Engineer: What surface does this nanobody cover? Its target is a DUF5678 domain-containing protein from a candidate division TA06 bacterium.

Target: MAKPTTTKIPGALLDELTAASIDDPKWLAENYSALVRRYPDQFVAVFNKKVVGSHRDISELMRLVDRRLPRVSKLVSTEYLTSKKATVIL

Starting nanobody: QVQLVESGGGLVQAEGSLRLSCLVSGDISDIYILGWYRQAPGKQREFVANINSVGGTNYADSVRGRFTISKDNSKKTLYLQMGSLQPEDTAVYYCRLLNYNTYWGQGTQVTVSS

Analyst: It covers a largely nonpolar helical face, including target L14, T18 and I22, and a neighboring patch around K74 and L75. Numbering is sequential along each chain, not by antibody convention. Every structure and outcome here is computed, with nothing measured.

Engineer: Take the binder mutations S29Y/V54F/Y100G. S29 grazes target K74, and V54 in CDR2 rests on L14. Y100 in CDR3 contacts target M62, D66 and K74, hydrogen-bonding to D66 and, backbone to backbone, to K74.

Analyst: Predicted binding is stronger, so this becomes the working design. F54 spreads over target I9, G11 and L14, plausibly burying more nonpolar surface. G100 keeps the backbone bond, which needs no side chain, and Y29 makes no lasting contact. No mutation can be credited alone.

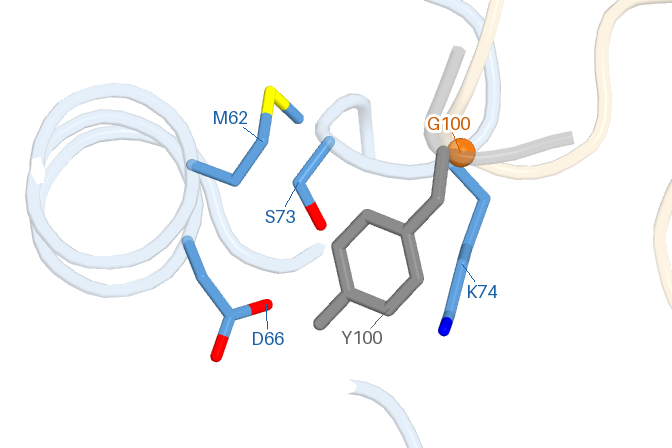
Y100G near target M62, D66 and K74, with the old side chain gray, the new orange and target residues blue. In every panel, a dashed line is a polar contact in that particular model; the description keeps to bonds found in a majority of the models.

Engineer: What about Y29L/Y32V/F54V? In CDR1, Y29 has no stable partner and Y32 brushes target L75, while F54 covers I9, G11 and L14.

Analyst: It scores below the working design. V32 gains target K74 and L75, but V54 reaches only L14, and binder N50 loses its hydrogen bond to the target's T18 backbone. Uncovering I9 may contribute.

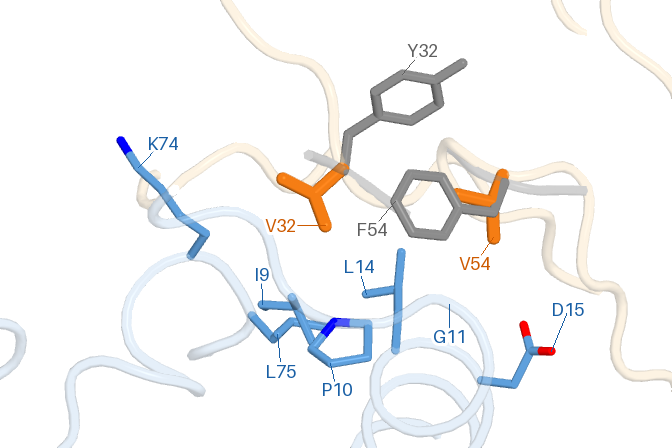
F54V and Y32V near target I9, L14, K74 and L75.

Engineer: And Y29F/N50R/G100F? Y29 is free, while N50 and G100 bond to the target backbone at T18 and K74.

Analyst: This candidate is far less likely to bind, by the model. No reliable pose emerges, though arginine may be too long for asparagine's close backbone contact.

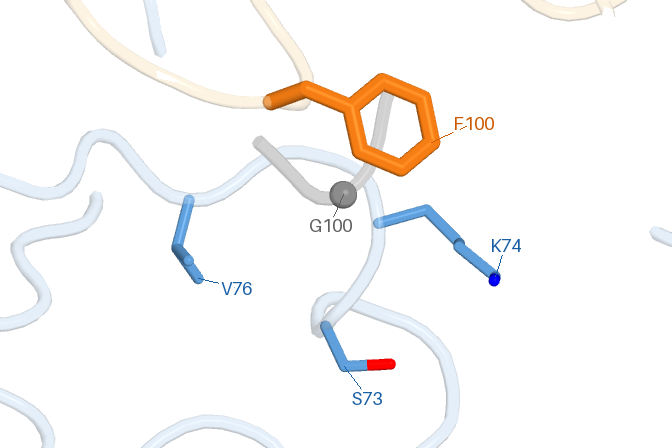
G100F overlaid on the earlier pose, near target S73, K74 and V76.

Engineer: How does G56N/N99Y/G100V fare? G56 skims target D15, N99 skims K74, and G100 has its backbone bond.

Analyst: The predicted effect is strongly negative. N56 hydrogen-bonds to target D15, Y99 stays peripheral and V100 keeps the backbone bond. Binder I31 and T102 gain contacts too, although F54 leaves target I9. The contacts don't readily explain so large a drop.

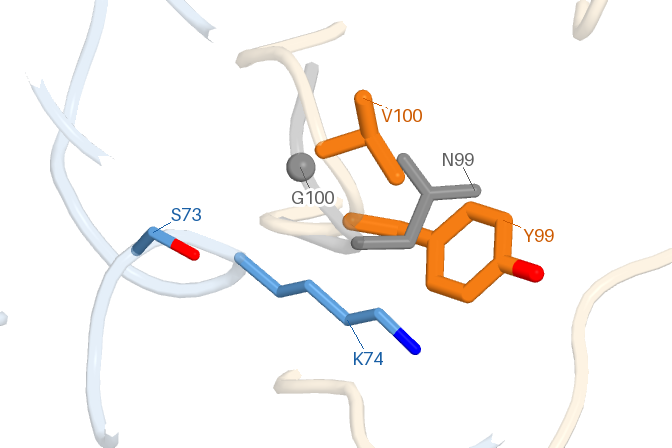
G100V and N99Y beside target S73 and K74.

Engineer: Consider N50R/N58D/G100F. N50 and G100 hold the target backbone, and N58 lies against target A19 and I22.

Analyst: Predicted binding is weaker. The nanobody docks differently: R50 forms a salt bridge with target E16, D58 bonds to target N48, and F100 meets P10. These apparently fail to replace the original fit.

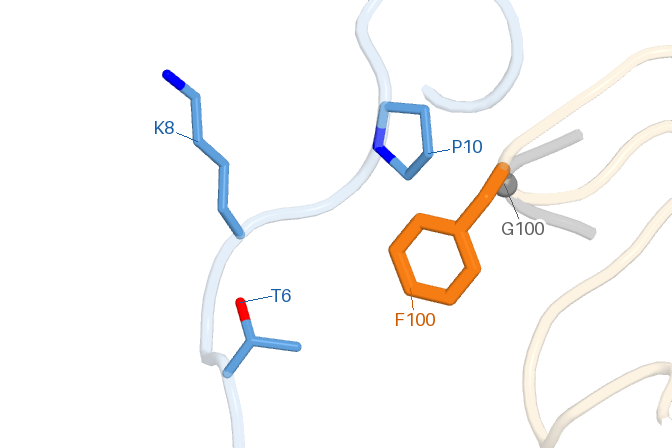
G100F near target T6, K8 and P10, with the old binder overlaid on the new pose.

Engineer: What happens with D30I/N52I/G56K? D30 grazes target T5 through T7, and G56 grazes D15. N52 sits on target L14 and T18, hydrogen-bonding to D15 and T18.

Analyst: It scores far below the working design. I30 meets target P4 and K56 pairs with D15, but I52 only leans on T18. Amid other shifts, binder N50 loses its bond. A new salt bridge probably cannot make up for the asparagines' lost hydrogen bonds.

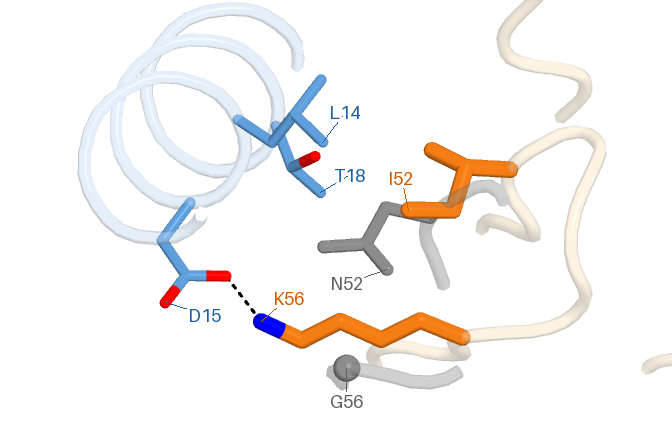
N52I and G56K near target L14, D15 and T18.

Engineer: Try Y32L/I33T/L98S. Y32 brushes target L75, I33 presses on T18 and L75, and L98 also contacts L75.

Analyst: Predicted binding is much weaker, with no dependable pose. Smaller, polar side chains at 33 and 98 would likely cover the target's leucine poorly.

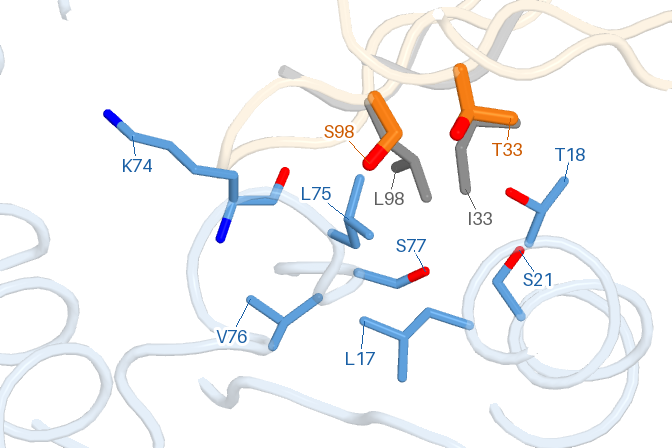
I33T and L98S overlaid on the earlier pose, near target T18 and L75.

Engineer: What of Y29E/N50R/N99D? Y29 has no regular contact, N50 bonds to target T18, and N99 skims K74.

Analyst: The model finds it far less likely to bind. In an altered pose, R50 only grazes target E16 and A20, D99 grazes P10 and L13, and E29 stays free. The new charges seem to find no firm partners.

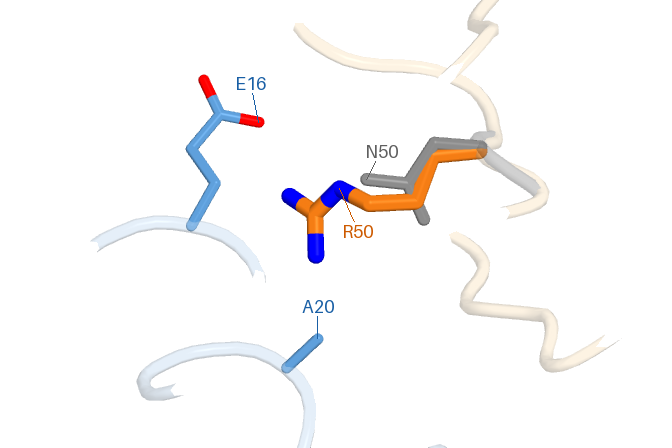
N50R near target E16 and A20, with the old binder overlaid on the new pose.

Engineer: Then D30I/I33T/T102R? D30 lies lightly by target T5 through T7, I33 spans T18 and L75, and T102 bonds to the T78 backbone.

Analyst: The predicted effect is sharply negative, and the placement is uncertain. Thinner nonpolar packing at 33 or a bulky charge at 102 could be responsible.

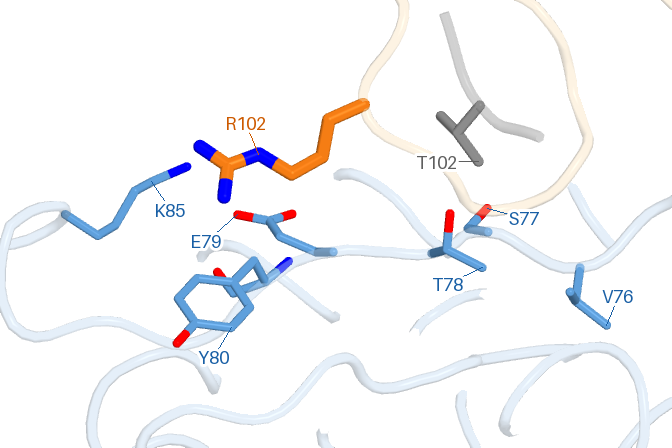
T102R overlaid on the earlier pose, near target S77, T78 and E79.

Engineer: How about I33D/N52R/R96I? I33 and N52 both contact target T18, with L75 and D15 among their respective partners. R96 touches target P25 and bonds to S77.

Analyst: This scores far lower, without a trustworthy pose. Burying aspartate against a leucine is probably costly, and the other mutations put hydrogen bonds at risk.

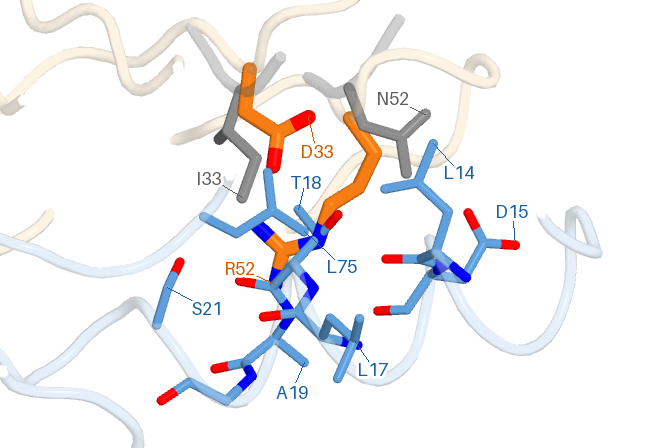
N52R and I33D overlaid on the earlier pose, near target D15, T18 and L75.

Engineer: Suppose we take Y29F/D30N/S53Q. Y29 is unengaged, D30 skims target T5 through T7, and S53 skims L14.

Analyst: Predicted binding is far weaker, and no pose is convincing. Such light original contacts leave that unexplained.

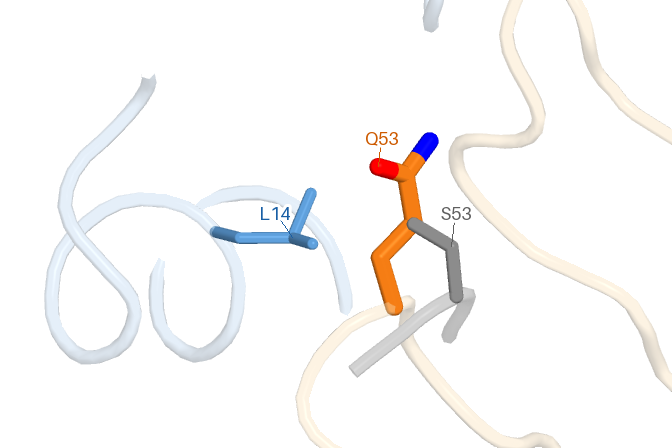
S53Q overlaid on the earlier pose, beside target L14.

Engineer: And Y32D/N50Q/N52D? Y32 brushes target L75, N50 bonds to T18, and N52 to D15 and T18.

Analyst: By the model, binding is much less likely, with no settled pose. D52 would lose the amide donor and face the target's negative D15, while Q50 may overreach.

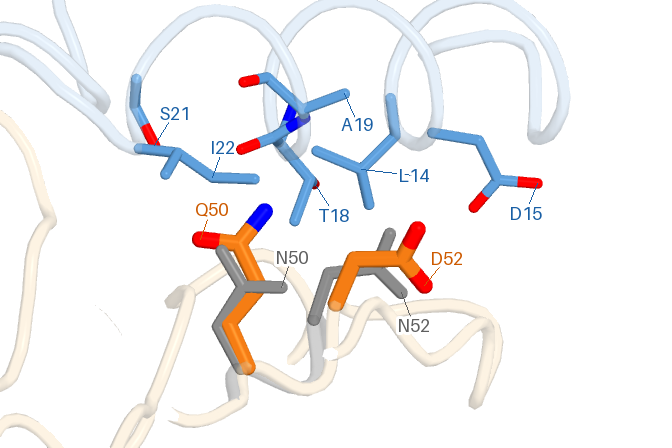
N52D and N50Q overlaid on the earlier pose, near target D15 and T18.

Engineer: What does D30Q/Y32M/L98W do? D30 grazes target T5 through T7, Y32 grazes L75, and L98 sits against L75.

Analyst: It falls far below the working design in the predictions. Without a reliable pose the cause is unclear, though tryptophan may be too large here.

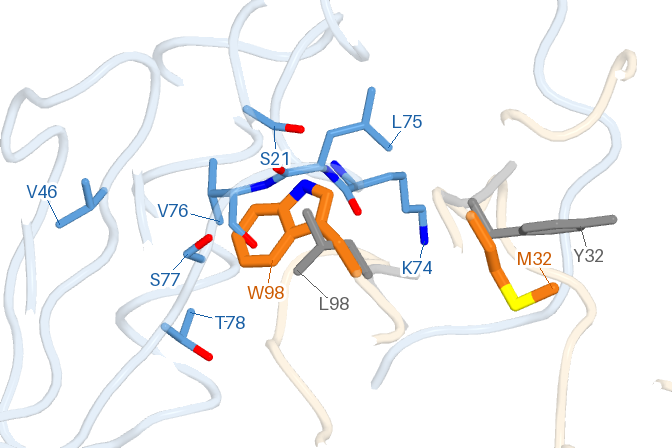
L98W and Y32M overlaid on the earlier pose, near target S21, K74 and L75.

Engineer: Take D30E/F54L/L98F. D30 skims target T5 through T7, F54 covers I9, G11 and L14, and L98 contacts L75.

Analyst: The predicted effect is positive, making this the working design. E30 lies on target I9 and forms a salt bridge with R71, probably thanks to its extra reach. L54 retains I9 and L14, and F98 retains L75. Binder I31 gains target R71, V72 and L75, while framework Y37 and CDR3 R96 leave P25, and Y37 loses its bond to I22. The grip seems to shift toward the R71 loop, though no mutation is isolated.

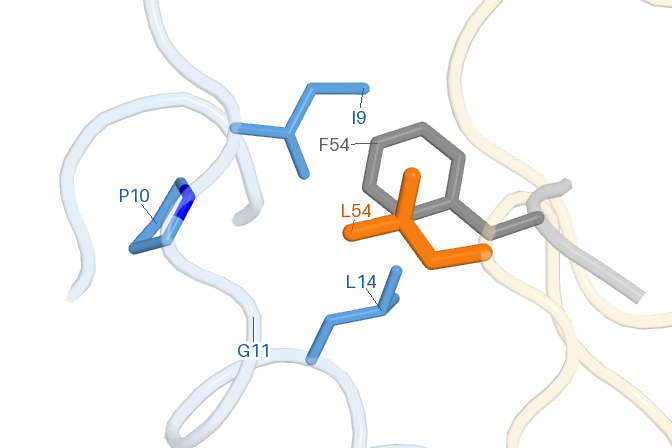
F54L near target I9, G11 and L14.

Engineer: From there, N50R/S53R/L54I? N50 bonds to target T18, S53 brushes L14, and L54 spans I9 and L14.

Analyst: Predicted binding is much weaker, with no credible pose. So far N50R always accompanies a changed or uncertain pose, suggesting arginine fits badly, though it never comes alone.

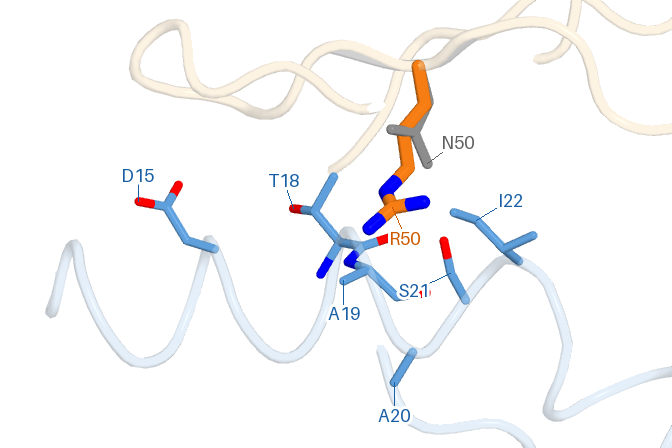
N50R overlaid on the earlier pose, near target D15, T18 and A19.

Engineer: What about L54T/N58R/F98M? L54 touches target I9 and L14, N58 touches A19 and I22, and F98 touches L75.

Analyst: That scores well below the working design, a large drop. R58 keeps the same partners and M98 adds target S21, but T54 loses L14. Binder E30 also leaves I9, and I31 leaves V72. Reduced nonpolar coverage is a plausible cause.

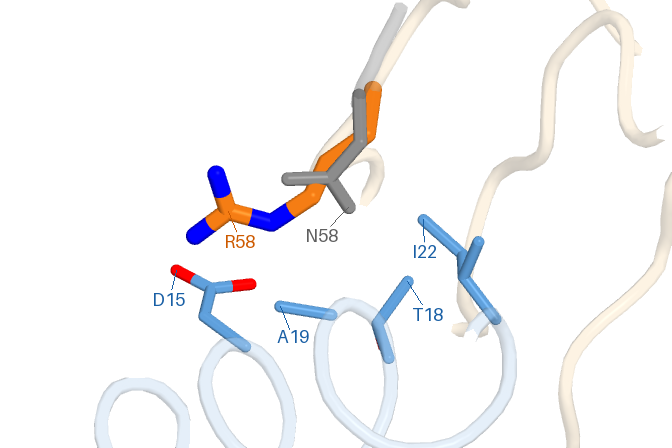
N58R near target T18, A19 and I22.

Engineer: And I31F/S53M/G56F? I31 nestles among target I9, R71, V72 and L75. S53 grazes target L14, and G56 grazes D15 and T18.

Analyst: The model rates it far less likely to bind and cannot place it confidently. Every side chain grows, so crowding is possible.

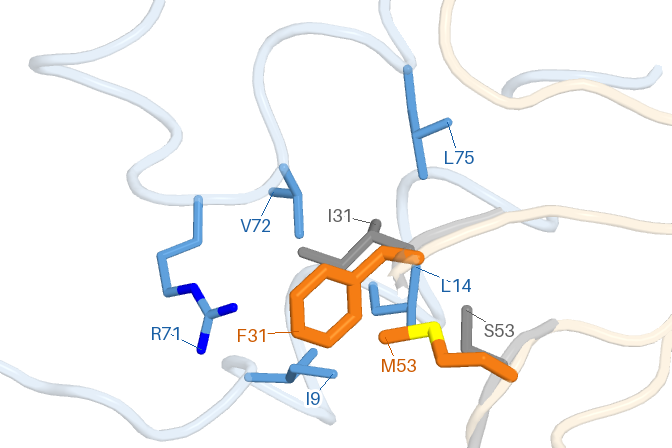
I31F and S53M overlaid on the earlier pose, near target I9, L14, V72 and L75.

Engineer: Consider N50V/F98W/G100D. N50 bonds to the target's T18 backbone, F98 rests on L75, and G100 now only brushes K74 and L75.

Analyst: The predicted effect is heavily negative. V50 touches target T18 but its side chain cannot hydrogen-bond, and D100 merely grazes K74. W98 contacts S21 and L75 while binder I31 loses L75, perhaps displaced by the larger ring.

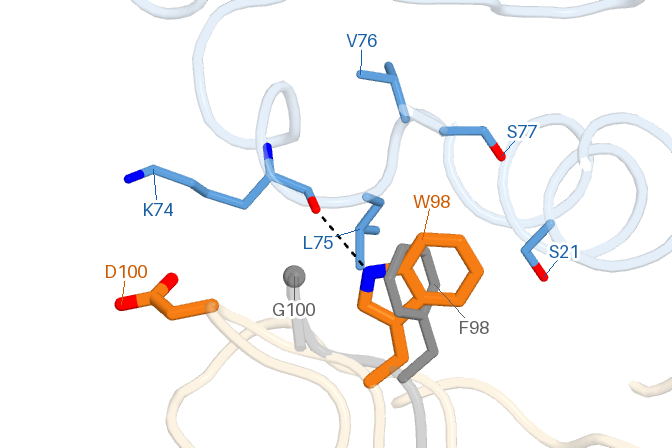
F98W and G100D near target S21, K74 and L75.

Engineer: How does Y32P/N52F/F98Q compare? Y32 skims target L75, N52 bonds to D15 and T18, and F98 covers L75.

Analyst: Predicted binding is far weaker, and the pose is unresolved. Proline may distort CDR1, phenylalanine cannot supply asparagine's bonds, and glutamine is likely a poor partner for leucine.

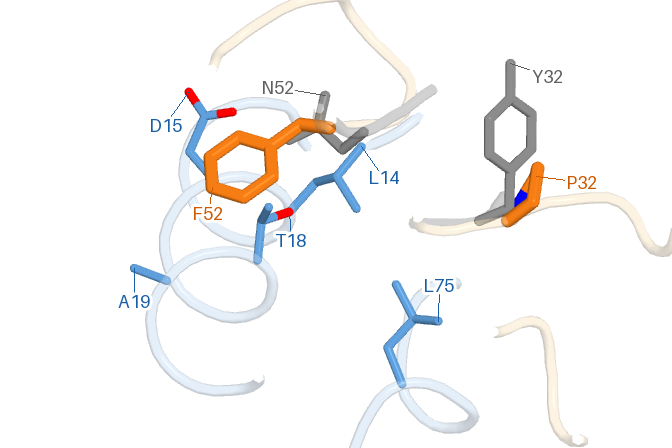
N52F and Y32P overlaid on the earlier pose, near target D15, T18 and L75.

Engineer: Which design comes out best, and what does this target want?

Analyst: The best carries S29Y/D30E/F54L/L98F/Y100G in its last two rounds of accepted changes combined, or S29Y/D30E/V54L/L98F/Y100G counted from the start. It scores far above the starting nanobody, with a confidently modelled interface.

Final nanobody: QVQLVESGGGLVQAEGSLRLSCLVSGDIYEIYILGWYRQAPGKQREFVANINSLGGTNYADSVRGRFTISKDNSKKTLYLQMGSLQPEDTAVYYCRLFNGNTYWGQGTQVTVSS

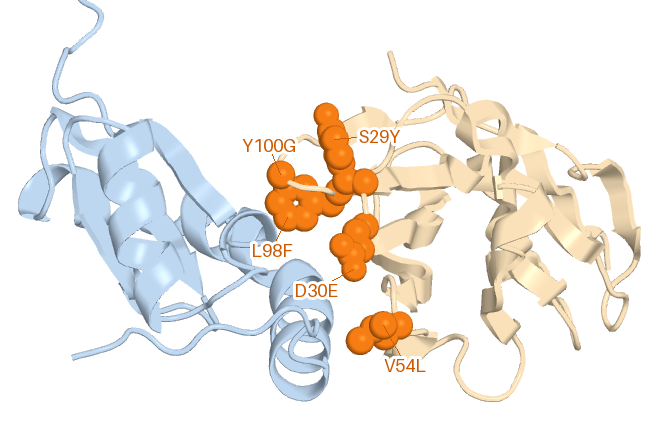
The final complex, with the target pale blue, the binder pale orange and side chains differing from the start as orange spheres.

Analyst: The predictions favor nonpolar coverage around precise polar contacts. Binder I31, I33 and a leucine or phenylalanine at 98 cover target L75. Leucine or phenylalanine at 54 spans target I9 and L14, while framework F47 and CDR2 N58 cover I22. Short amides at binder 50 and 52 supply hydrogen bonds to target T18 and D15, and glutamate at 30 reaches R71. Position 100 can do without a side chain.

They disfavor replacing N50 or N52, polar residues at 33 or 98, tryptophan at 98 and small residues at 54. Because the mutations come in groups, these preferences remain inferences.